The target was cytokinin riboside 5'-monophosphate phosphoribohydrolase, an enzyme from Limosilactobacillus ingluviei. The site, addressed here by a 63-residue helical minibinder, consisted of several loops and the helices beside them.

Target sequence: MTKTLTVFCGARPGVEPHYQQVARQLGQALAKQQIHLVYGGGGFGLMGALANGALDAGGQVTGVITEELLARGAQLDRLTNLEVTSDMAQRKQRMIDLADGFIALPGGLGTLEEIAQVSSWVTLGNNAKPIVIYNVDHYYDQLAALLQQMNQTGFLEDAFLQAIAFCDDLDQALAFMATYHAPAHRTYH

Starting binder: QFGLTPLERETAEEAVAEADEMREPEDAIAMLREFGEHLASPNIREFLRYVADQKQRELEASR

Co-folded model of the target and the binder:
């Protein structure tokens, strides 16, 4: 069975071309490894760069969009699959359900929400799927520091802190996901 | 002129505004041309290609 990854990322390009270059390179790398890409369906910003990178390399790409995004005409016309949902909550749930694991590229509050939701579900035992945060140009250093603060102040246990990886290379991300099969369940005392 | 619906116009104008935030004009032009190749709306594609071409002419005139 071909492995499927959902990538969460921003609809904006950022102010430097390097964010888009990394997104495109990630898309290309996923296609080269025959990993099915699932993403938010948009044609702009990092979403567009990621999907175009994968499609240019012959990869399988599913976009999950809302009816509103479809009406705007902002999706790519060459996606290998397109799923339309009625609202953002259904879109997010479908992106989560389709994947074996998650990668987060830079993005805004929507991307942060997706990271938080997937990570929180791991702590509750509702999600056994790994997440890797792609720390492009130190973009996520402050998130990593916040997670360590949660751990140091007693709000996040060591095992759950270690369940969230930060890297900037697909081979490292996949290596983490392979070793993630170890059980990580919250245990009450 | 380009047949953009109101929603398509908002989308196209947002794309141009984001391109204008790029530090280098060559990056803005490249971004708009990529959008002009692959977006689902043919009217948005045509508009963004037009804007990219205008930016290219302005860049060449500034040499």
């Amino acid at each position: 069975m071909t492995k499927t990854l959902t990538v969460f990322c921003g609809a904006r390009p950022g102010v430097e071309p390097h964010y888009q270059q990394v997104a495109r390179q990630l898309g290309q790398a996923l296609a080269k490894q025959q990993i099915h890409l699932v993403y938010g369906g948009g044609g702009f910003g990092l979403m567009g760069a990621l999907a175009n990178g994968a499609l240019d390399a012959g990869g399988q790409v599913t976009g999950v969009i809302t009816e509103e995004l479809l009406a705007r005409g902002a999706q790519l016309d060459r996606l290998t699959n397109l799923e339309v949902t009625s609202d953002m909550a259904q879109r997010k749930q479908r992106m989560i359900d389709l994947a074996d694991g998650f990668i987060a590229l830079p993005g805004g509050l929507g991307t942060l929400e997706e990271i938080a939701q997937v990570s929180s579900w791991v702590t509750l035992g509702n999600n056994a799927k790994p997440i890797v945060i792609y720390n492009v140009d130190h973009y996520y250093d402050q998130l990593a520091a916040l997670l360590q603060q949660m751990n140091q102040t007693g709000f996040l246990e060591d095992a759950f802190l270690q369940a969230i990886a930060f890297c900037d290379d697909l081979d490292q991300a996949l290596a983490f996901m392979a070793t993630y099969h170890a059980p990580a369940h919250r245990t009450y005392h | 002129q380009f047949g953009l619906t109101p929603l398509e116009r908002e989308t196209a104008e947002e794309a141009v505004a984001e391109a204008d935030e790029m530090r280098e004009p060559e990056d803005a032009i490249a971004m708009l041309r990529e959008f002009g190749e692959h977006l689902a709306s043919p009217n948005i594609r045509e508009f963004l290609r037009y804007v990219a071409d205008q930016k290219q002419r302005e860049l060449e005139a500034s040499r």

On the target, the site included the stretch from A11 to P17, F44 between two glycines, and the run from A71 to R78. All structures and binding outcomes described here were predicted by a computer model, not measured. Each mutant was made from and compared with the baseline, the best design up to that point.

## Mutant 1: H38E

H38E, in the binder's second helix, scored below the baseline. The histidine had rested against target R78 and formed a backbone hydrogen bond with target D77. With glutamate, the binder could not be placed reliably. Repulsion from D77 was one possible cause.

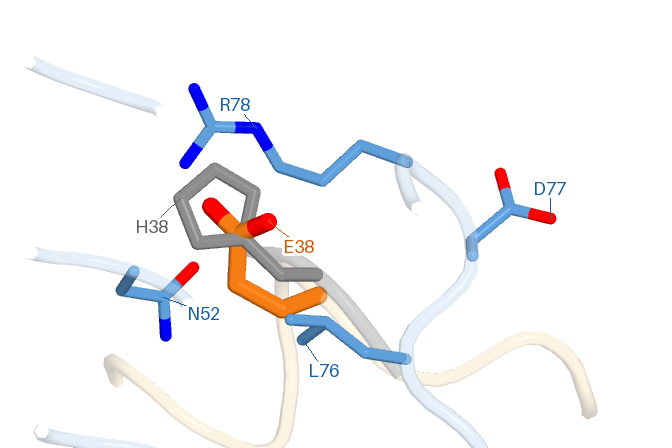
H38E beside target N52, L76, D77 and R78, with the old side chain in gray, the new one in orange and target residues in blue. Only one of the repeated predictions is pictured each time, with dashes for its possible hydrogen bonds; the description keeps to bonds found in a majority of the models.

## Mutant 2: E21R

The first-helix swap E21R scored level with the baseline and was not kept. A salt bridge to target R12 gave way to two neighboring positive charges, so that pairing apparently contributed little.

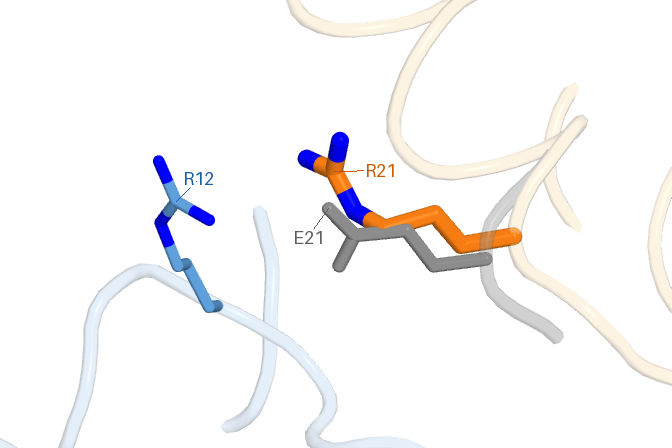
E21R next to target R12.

## Mutant 3: H38K

H38K was inferior by the score. No trustworthy arrangement emerged to show what became of the contacts with target D77 and R78. Since both charges fared poorly, histidine's shape or hydrogen bonding may have mattered more than charge.

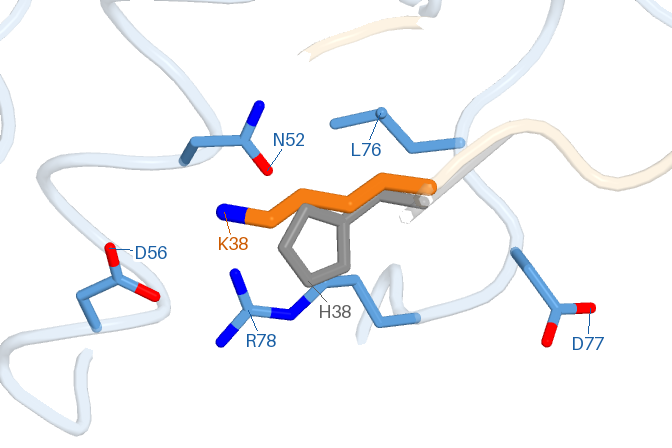
H38K with target D56, D77 and R78.

## Mutant 4: M22L

M22L, in the loop after the binder's first helix, left the score essentially unchanged, and the baseline stood. Methionine had lain against target P13 and P17, whereas leucine only grazed target Q20. Those proline contacts seemed dispensable at this position.

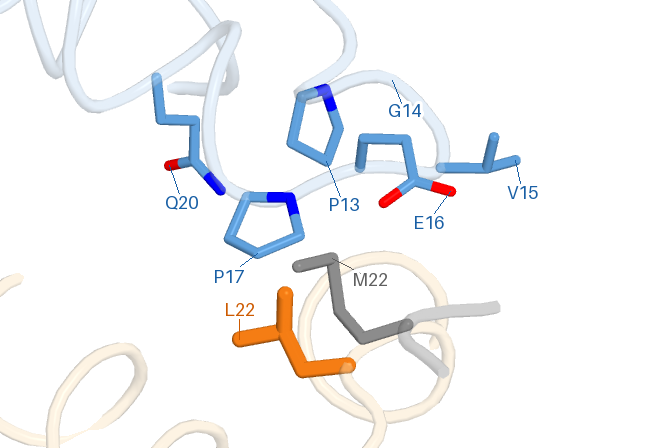
M22L near target P13, P17 and Q20.

## Mutant 5: E8D+H38L

Together, E8D+H38L were predicted to diminish binding. Binder E8, in the first helix, had only brushed target R72, while H38 had engaged target D77 and R78. The mutant's placement was uncertain. Earlier results made the loss of histidine the likelier cause, although neither swap was tested alone.

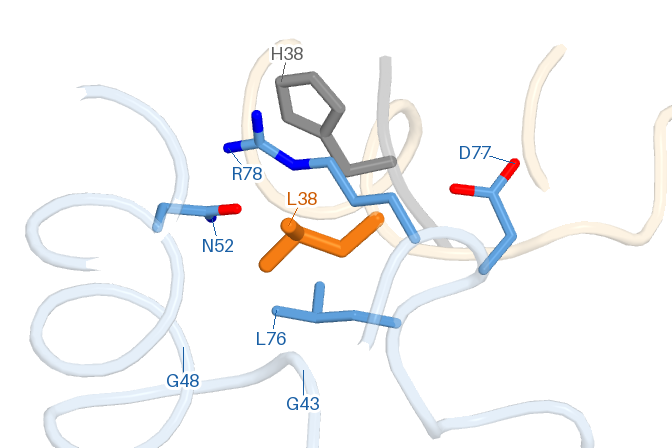
H38L, overlaid on the earlier design's pose, with target N52, D77 and R78.

## Mutant 6: A15I

A15I, in the first helix, scored above the baseline and replaced it. Both side chains touched target F44, but the larger isoleucine plausibly covered the aromatic ring better. Binder T11 and L39 lost contact with that ring, while binder R23 and F35 reached target V15 and G45, respectively.

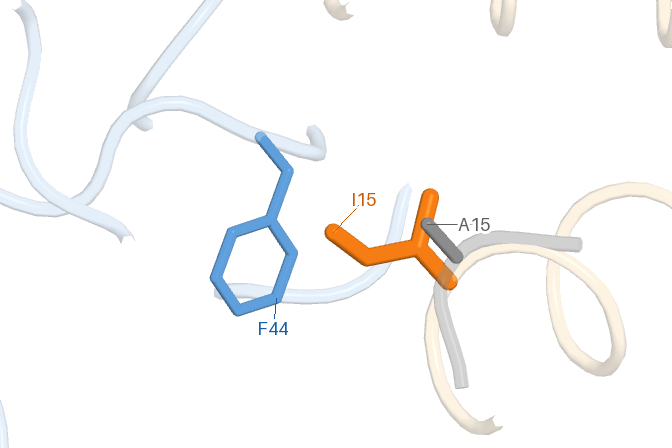
A15I against target F44.

## Mutant 7: M22F+H38Y

The pair M22F+H38Y scored below the new baseline. Phenylalanine retained methionine's contacts with target P13, V15, E16 and P17. Tyrosine preserved histidine's contacts and added target N52 and L76. However, binder R23 stopped leaning on target V15 and E16, and binder R45 lost its salt bridge to target D77. The larger rings may have disturbed their neighbors, but the blame could not be divided.

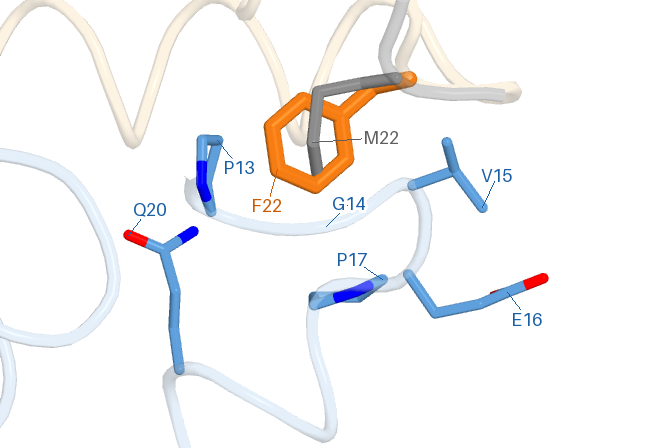
M22F alongside target P13, V15, E16 and P17.

## Mutant 8: E8Q+F35A

E8Q+F35A was far superior by the score, and both swaps were carried forward. Binder position 8 stayed peripheral, with glutamine skimming target A71 and R72. In the second helix, F35 had pressed against target F44 and G45, whereas alanine hardly reached that loop.

Binder M31 now met target F44 and binder L7 met target A71, although binder E10 lost its salt bridge to target R72. Removing the bulky ring may have let the surfaces settle together, but neither swap could be credited alone.

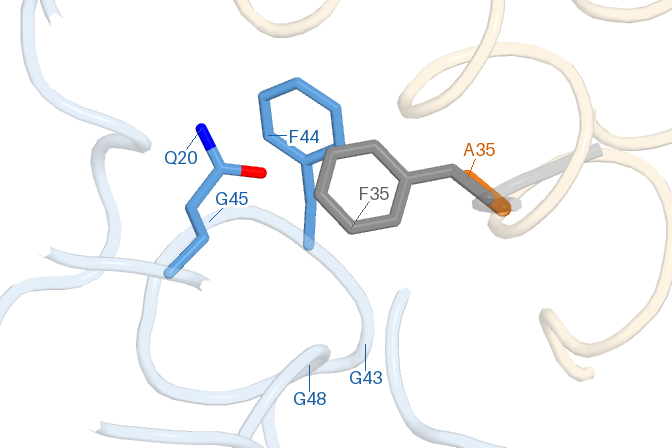
F35A facing target G43, F44 and G45.

## Mutant 9: L39T+A40K

L39T+A40K, in the loop after the second helix, was predicted to diminish binding sharply. Binder L39 had nestled against target G43 and A74, and the backbone of binder A40 had hydrogen-bonded to target G73 and Q75. The mutant had no dependable placement. A smaller, polar threonine or a long, charged lysine could have spoiled this close pairing of loops.

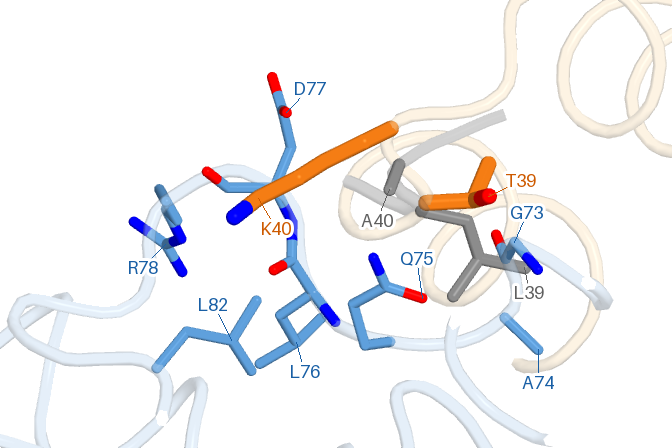
L39T+A40K, overlaid on the earlier design's pose, with target G73, A74, Q75 and D77.

## Mutant 10: I15E

With I15E, the design scored far below the baseline. Glutamate still lay against target F44, and binder L32 and A35 gained contact with the ring too. Holding a carboxylate against a nonpolar surface costs it favorable interactions with water, which probably explained the drop and fitted the earlier preference for isoleucine over alanine.

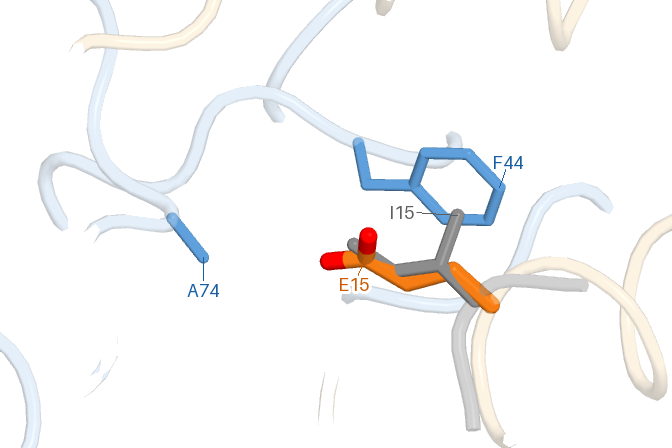
I15E with target F44 and A74.

## Mutant 11: R23M

The loop swap R23M was predicted to boost binding and joined the baseline. Methionine kept the backbone hydrogen bond to target V15 but gave up arginine's other contacts, including a salt bridge to target E16. Binder D27 also left target P17, and binder E34 lost a hydrogen bond to target N52. A new contact between binder L32 and target F44 may have helped, but the contacts did not clearly explain the gain.

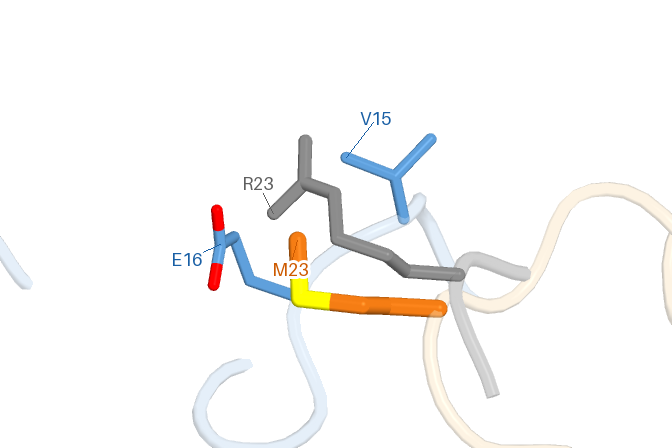
R23M beside target V15 and E16.

## Mutant 12: M31Q+E34F

In the second helix, M31Q+E34F was far inferior by the score. Binder M31 had spanned target P13, Q20, F44 and G45; glutamine hydrogen-bonded to Q20 but no longer reached G45. Phenylalanine at binder position 34 touched target G48 and N52 but forfeited the salt bridge to target R24. Added polarity near target F44, the missing charge pair, or both could have been responsible.

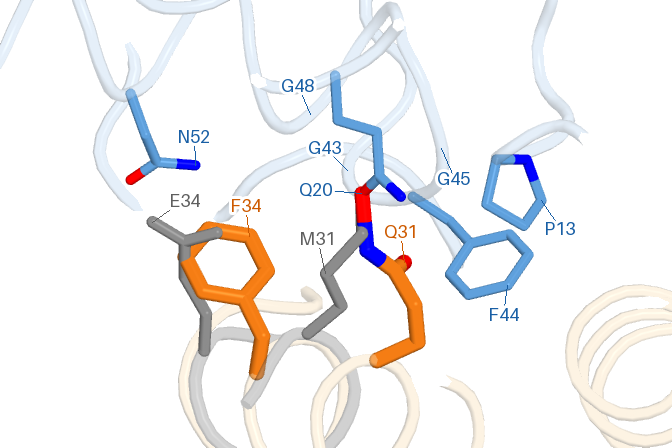
M31Q+E34F among target P13, Q20, F44 and N52.

## Mutant 13: L32I

L32I, also in the second helix, scored far below the baseline. Leucine had reached target F44, while isoleucine made no lasting target contact, and binder M23 lost its backbone bond to target V15. Isoleucine branches closer to the backbone, so the change in shape may have shifted how the binder's helices sat.

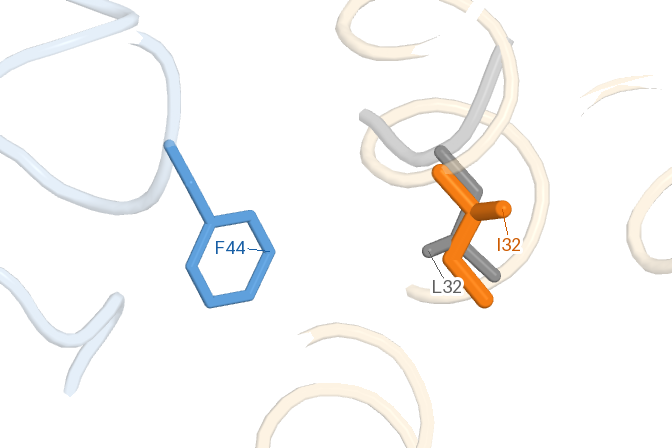
L32I near target F44.

## Mutant 14: E10Q

E10Q, in the first helix, roughly tied with the baseline and was set aside. Glutamate had been only skirting target R72, and glutamine found no consistent partner. Binder E14 formed a salt bridge with that arginine, perhaps offsetting any loss.

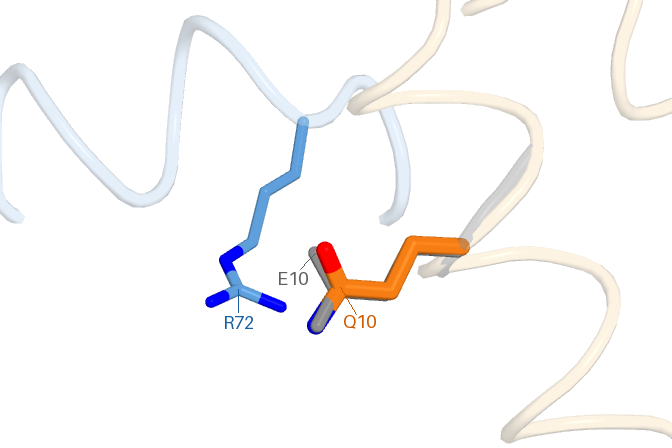
E10Q and target R72.

## Mutant 15: L7F

The first-helix swap L7F was predicted to diminish binding greatly. Leucine had fitted against target A71 and R72, but phenylalanine retained only R72. Farther away, binder M31 lost target Q20 and G45, and binder L32 lost target F44, suggesting that the larger ring nudged the binder out of position.

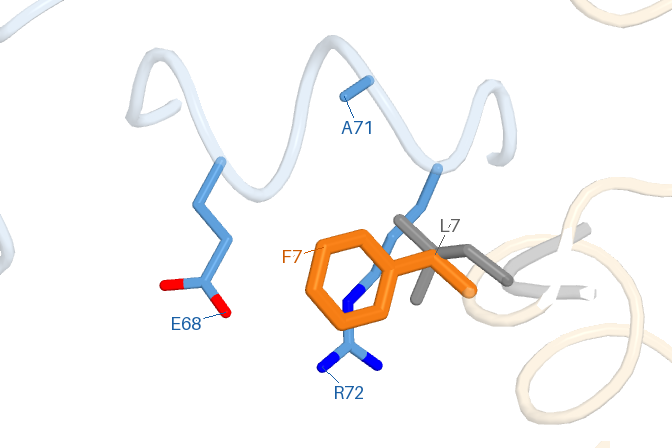
L7F beside target E68, A71 and R72.

## What the target wants from a binder

The best design was mutant 11, which carried E8Q+A15I+R23M+F35A and scored far above the start, with a confidently predicted interface.

Final binder: QFGLTPLQRETAEEIVAEADEMMEPEDAIAMLREAGEHLASPNIREFLRYVADQKQRELEASR

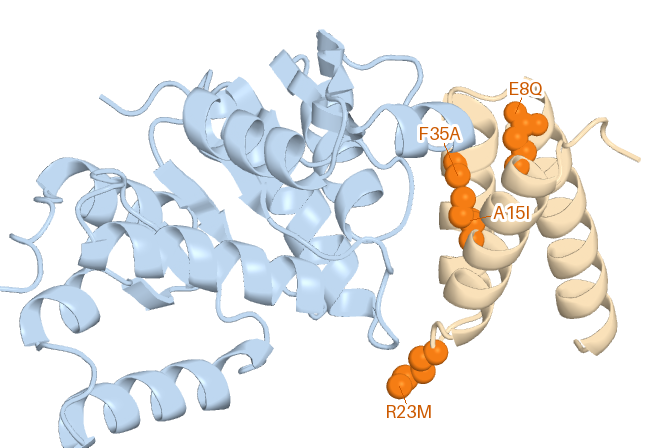
The final complex, with the target in pale blue, the binder in pale orange and side chains that differ from the start as orange spheres.

The predictions favored well-fitted aliphatic side chains around target F44: isoleucine at binder position 15, methionine at 31 and leucine at 32. A small alanine at 35 was favored in combination with glutamine at 8, and leucine at 7 suited target A71 and R72.

Backbone hydrogen bonds flanked this patch. Binder H38, A40 and S41 paired with the target loop from G73 to D77, with binder L39 supplying nonpolar contact, and every mutant that replaced the histidine scored lower. Binder position 23 paired with target V15, where methionine was preferred to arginine. The salt bridges from binder positions 10, 21 and 23 appeared expendable, while that from E34 was never tested alone.

The predictions argued against charge at binder position 15, isoleucine at 32 and an aromatic ring at 7, as well as the pairs M31Q+E34F and L39T+A40K.